Side-chain swaps in a nanobody against an archaeal Pcc1-like protein

The target is the Pcc1-like subunit of the archaeal KEOPS complex: MKPESQLTFSFETHTEAAALGSVLRPEIKSDSRVKTMLEIKDSQLLLTINATDRNAFRSTVNSYARWIRLYEDIGGIE

The starting nanobody, numbered sequentially rather than by antibody convention: QVQLVETGGGLVQAGGSLRLSCAASGNTLSNYEVGWFRQAPGKQRELVAAIILSGITFYADSVKGRFTISRDNTKGSVYLQMNSLKPEDTAVYYCAALEPLGGTDFRAYWGRGTQVTVSS

In silico complex, binder last:
């Protein structure tokens, strides 16, 4: 069974969620090991990750977490 | 001790193209996640594009379809191809490299920036 998970990032406002979503929208390729989809719902950013294997899945989750954290550190999310 | 050097900035007319390059001094970026940020005067620094280790790319909505981030595995460099440039793209562009330290931990390195100016 191929791994699939949905990551939810909750913010205080819709504006904060939309700001992050406007810069983290991934490019989806049909032949990649990982497919991602990003949605904004109220004050949440929903990231759906489908990967061909558990290592690709884990690596991708960790990558998104690192970039979200960097973006927060530079004041990109208020 | 990674030093990043950006090259390829300059002055270009609207509709033109530039290619920015990011390289690590004495090292390769092949094992780093790399992104381009930009900062216009009086504005916050914003993420423009990034490429993670798996090869997934991120783009700000404002540049999607016009900018392309890529790796050169032979040189260990990362590029930002900027097409259909607009005056709004005028900014100092910075390369950032994330060294993974396990899990979600990382060390960030920043370049000094390169000026891109798009005239109408």

Every structure and effect on binding here is computed, not measured, and reflects how a structure prediction model judges the interface.

Binder S30, in CDR1, makes no steady target contact. What does swapping S to N at position 30 do?

Result: Predicted affinity is essentially unchanged. N30 also stays clear of the target, and the starting design remains the incumbent.

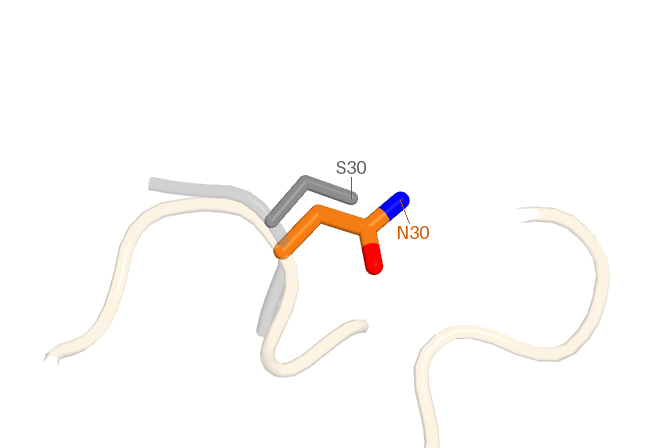
S to N at position 30, with no target residue close enough to draw; close-ups show old side chains gray, new ones orange and target residues blue. Each close-up shows one of several predicted models, with close polar atoms joined by dashes; the discussion ignores those that don't recur across predictions.

Binder Y59, in CDR2, rests against target E27 and forms a backbone hydrogen bond with target R25. How does Y to F at position 59 fare?

Result: It ties by the score and is not kept. F59 still touches E27 but loses the backbone bond. The tyrosine hydroxyl appears dispensable.

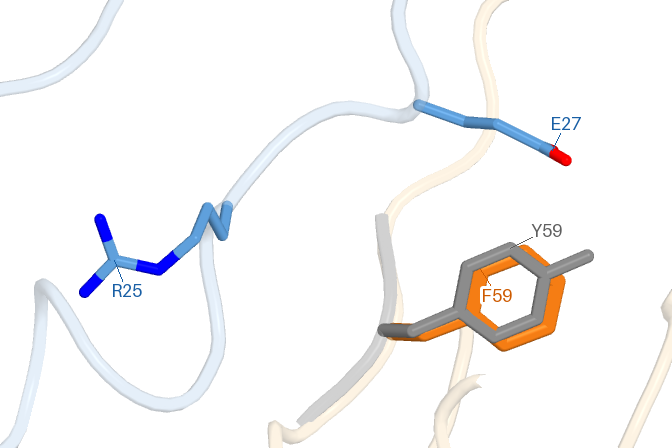
Y to F at position 59, with target R25 and E27.

What about Y to R at position 59, replacing that same ring beside target R25 and E27?

Result: Predicted affinity increases, and this mutant becomes the incumbent. R59 retains the tyrosine's contacts and adds a salt bridge to E27, while binder F37 reaches target Y71. Pairing opposite charges is the likely benefit.

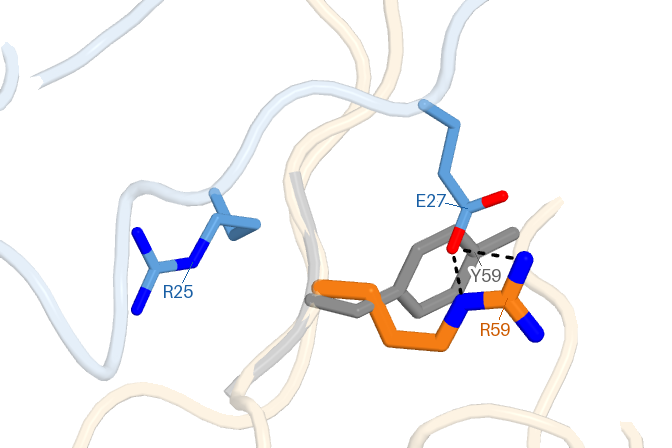
Y to R at position 59, with target R25 and E27.

Binder L53, also in CDR2, has no lasting hold on the target. What follows from L to R at position 53?

Result: The prediction is level, so L53 stays. R53 finds no steady partner either. Binder F37 and P100 lose touch with target Y71 and R66, respectively, at no evident cost.

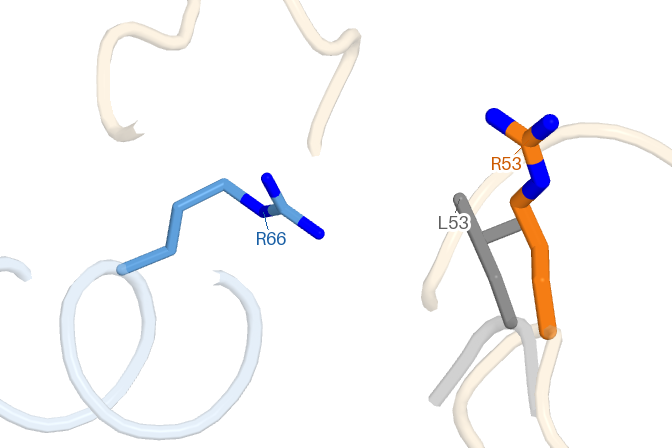
L to R at position 53, with target R66.

Binder R59 bridges to target E27 and bonds to the backbone of target R25. How does R to K at position 59 compare?

Result: The two are on a par in silico, and R59 stays. Lysine reproduces arginine's contacts, suggesting that positive charge matters more than the group carrying it.

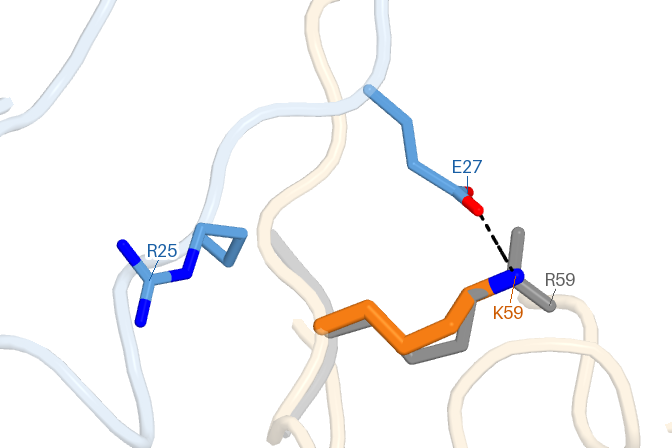
R to K at position 59, with target R25 and E27.

Binder F106, in CDR3, lies against R66, R69 and L70 on a target helix. What is the effect of F to D at position 106?

Result: The mutant underperforms in silico and is dropped. D106 forms salt bridges with both arginines and a backbone hydrogen bond to R69, but leaves L70. Binder E33 loses its bridge to R66, and other contacts shift. The new charge pairs probably cannot replace a ring covering leucine and the arginines' nonpolar stems.

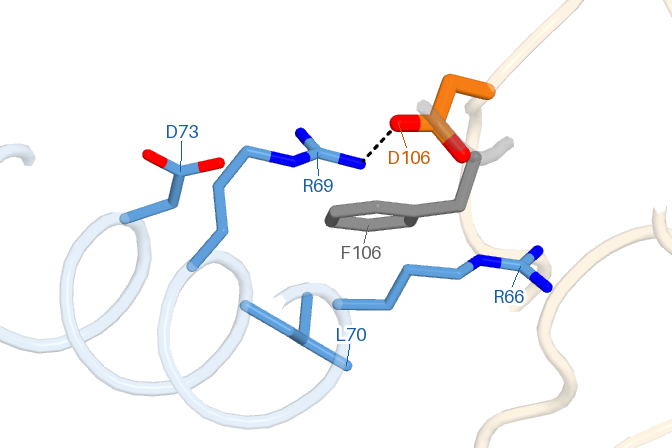
F to D at position 106, with target R66, R69, L70 and D73.

Binder L98, in CDR3, nestles among target R66, W67 and L70. What happens with L to F at position 98?

Result: Predicted affinity decreases, so leucine stays. F98 touches W67 and L70 but not R66, and binder F37 loses target L70 and Y71. The ring may be too bulky for this spot, disturbing its neighbors.

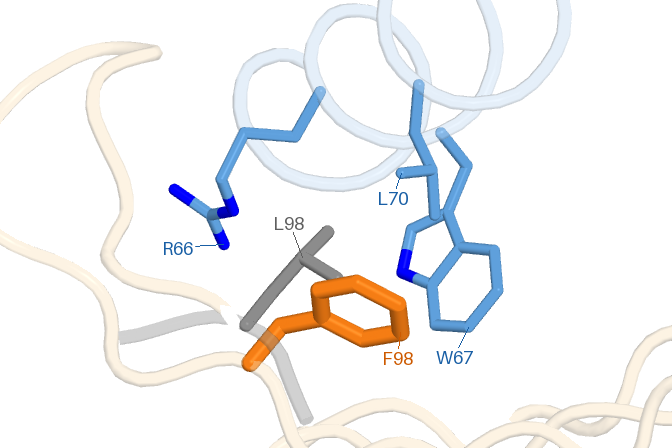
L to F at position 98, with target R66, W67 and L70.

Binder I52, in CDR2, leans on target S63. How does I to K at position 52 perform?

Result: It is inferior by the score and is discarded. K52 keeps S63 and hydrogen-bonds to target Y64, while binder E33 fits less closely against S63. One new bond may not repay the cost of partly burying a charge.

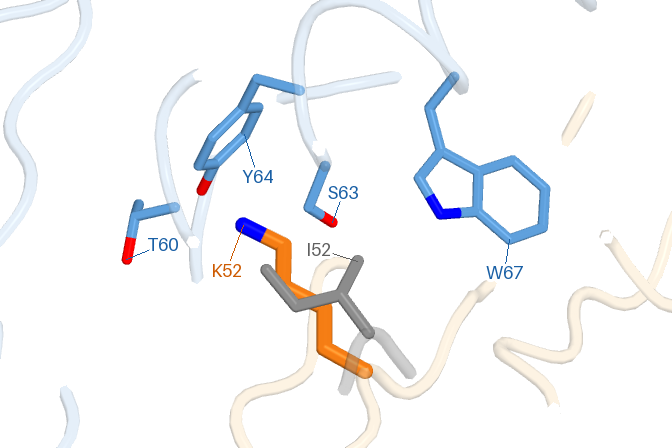
I to K at position 52, with target T60, S63, Y64 and W67.

Binder E33, in CDR1, hydrogen-bonds to target S63 and W67 and forms a salt bridge with target R66. What comes of E to A at position 33?

Result: The mutant comes out far behind in the prediction and is rejected. The model can no longer place it reliably on the target. Alanine's methyl group cannot make those bonds, which likely anchor the interface.

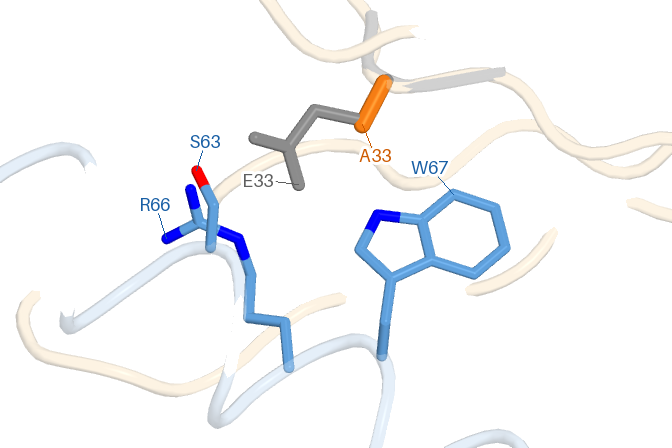
E to A at position 33, laid onto the earlier design's pose, with target S63, R66 and W67.

Binder F58, in CDR2, contacts target L24, Y64 and W67. Where does F to N at position 58 land?

Result: Predicted affinity holds steady, and F58 stays. N58 gives up W67 but touches target L24, R25, P26 and Y64, hydrogen-bonding to the last. These contacts plausibly offset the missing ring.

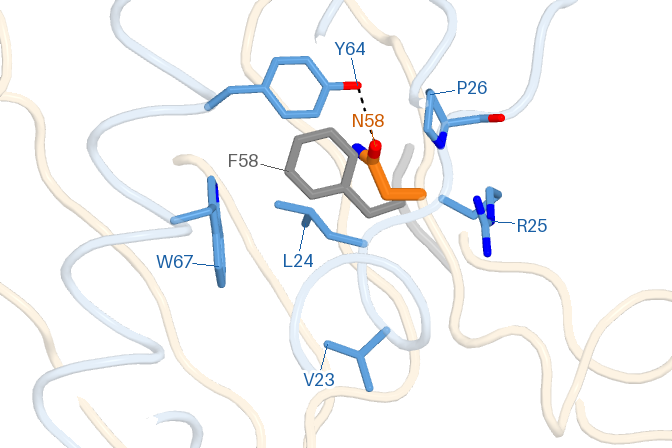
F to N at position 58, with target V23, L24, R25, P26, Y64 and W67.

Binder I52 still touches only target S63. What does I to T at position 52 do?

Result: The score hardly moves, and the incumbent stands. T52 maintains that contact, and binder I56 picks up target T60. Threonine, uncharged and branched like isoleucine, seems to fill the same modest role.

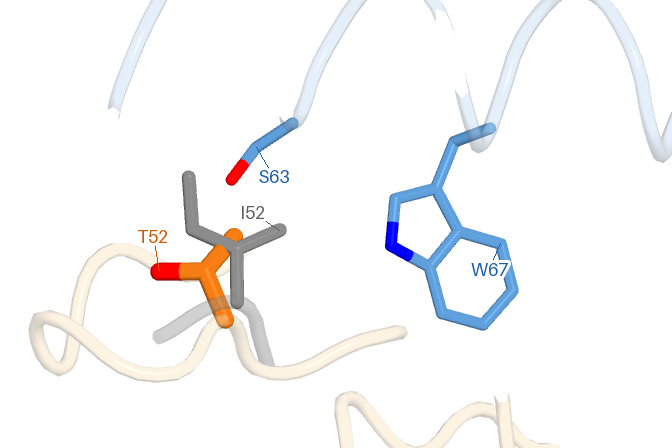
I to T at position 52, with target S63 and W67.

And I to F at position 52, in place of that isoleucine beside target S63?

Result: The mutant outperforms in silico and becomes the incumbent. F52 spans target S63, Y64 and W67. Among other shifts, binder F58 trades target Y64 for V23, and binder F37 and L47 release target Y71. A broad, uncharged ring probably suits this aromatic patch better than the other side chains tried.

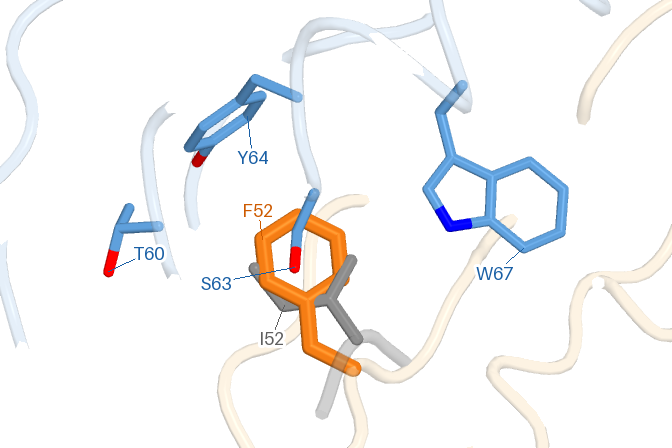
I to F at position 52, with target T60, S63, Y64 and W67.

Binder I56, in CDR2, sits against V34 on a target strand. How does I to E at position 56 turn out?

Result: It is superior by the score and takes over as the incumbent. E56 exchanges the V34 contact for a hydrogen bond to S32 in a target loop, and binder F58 regains target Y64. An acid may suit this polar loop, which includes K29 and R33, although E56 shows no salt bridge.

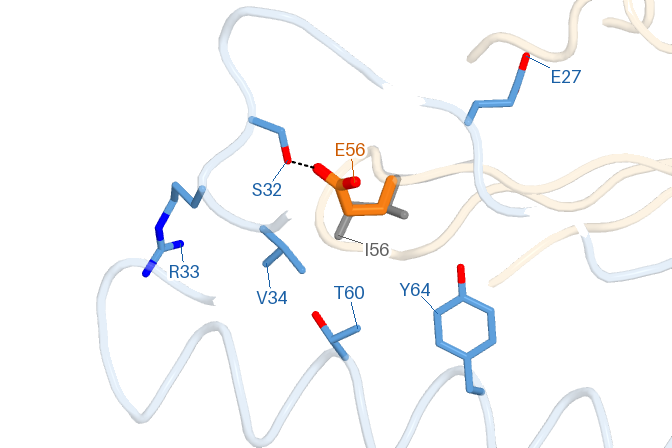
I to E at position 56, with target E27, S32, R33, V34, T60 and Y64.

Binder T104, in CDR3, touches target N62 and A65 and has a hydrogen bond involving the backbone with target R69. What does T to I at position 104 bring?

Result: Neither design leads in the prediction, so T104 stays. I104 holds N62 and A65 without the R69 bond, suggesting that the bond contributes little.

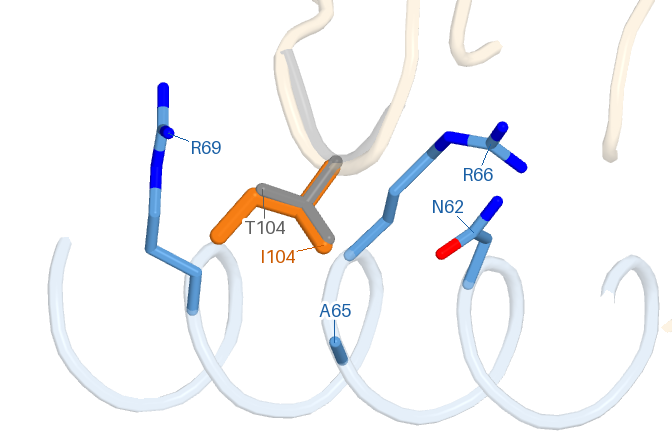
T to I at position 104, with target N62, A65, R66 and R69.

In the incumbent, binder L98 contacts target R66 and W67. What is the outcome of L to R at position 98?

Result: Predicted affinity decreases sharply, and the swap is rejected. No dependable bound arrangement emerges. A long, positive side chain would likely crowd the site and repel R66.

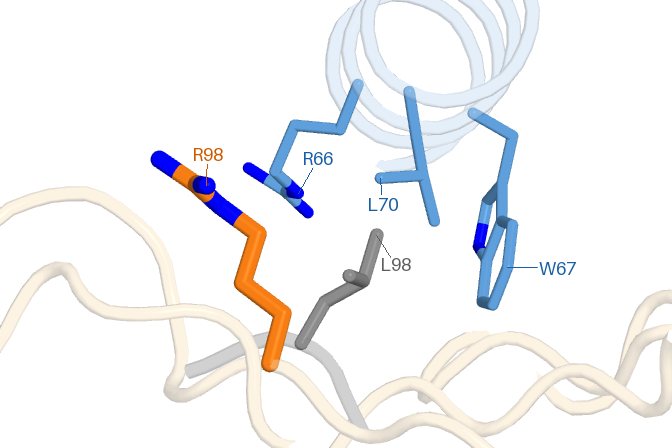
L to R at position 98, laid onto the earlier design's pose, with target R66, W67 and L70.

How does L to V at position 98 behave against the same target pair, R66 and W67?

Result: It matches the incumbent in silico, and L98 stays. V98 preserves both contacts. The site seems to accept a smaller aliphatic residue more readily than bulk or positive charge.

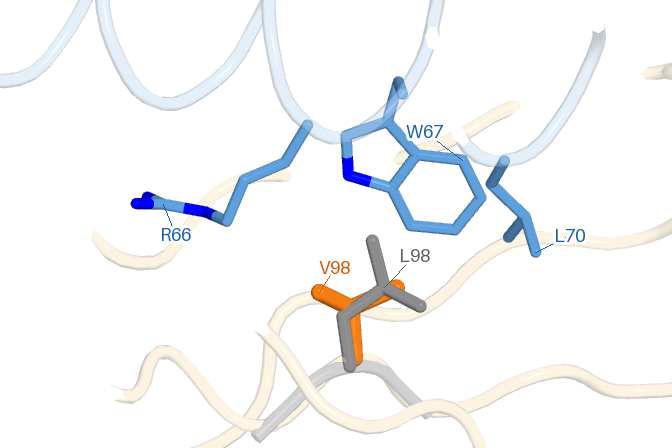
L to V at position 98, with target R66, W67 and L70.

The best design carries Y to R at position 59, I to F at position 52 and I to E at position 56, all in CDR2. It comes out far ahead of the start in the prediction, with a confidently modelled interface. Its sequence is: QVQLVETGGGLVQAGGSLRLSCAASGNTLSNYEVGWFRQAPGKQRELVAAIFLSGETFRADSVKGRFTISRDNTKGSVYLQMNSLKPEDTAVYYCAALEPLGGTDFRAYWGRGTQVTVSS

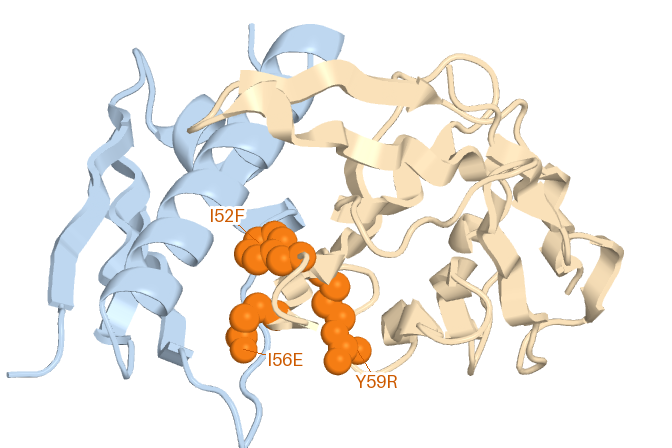
The final complex, target pale blue and binder pale orange, with side chains that differ from the start as orange spheres.

Against the target helix bearing S63, Y64, R66, W67, R69 and L70, the predictions favor a binder with glutamate at 33, phenylalanine at 52 and 106, and leucine or valine at 98. Binder framework residues F37, L47 and W110 add nonpolar contacts, though none was varied. Along the target's loop, the predictions favor arginine or lysine at binder position 59, facing target E27, and glutamate at 56, facing target S32. Binder positions 30, 53, 58 and 104 tolerate the swaps tried without predicted gain.

The predictions argue against trimming binder E33 to alanine, or placing lysine at 52, phenylalanine or arginine at 98, or aspartate at 106. Charge appears to help beside the target's polar loop, but not where it replaces a nonpolar side chain against the helix.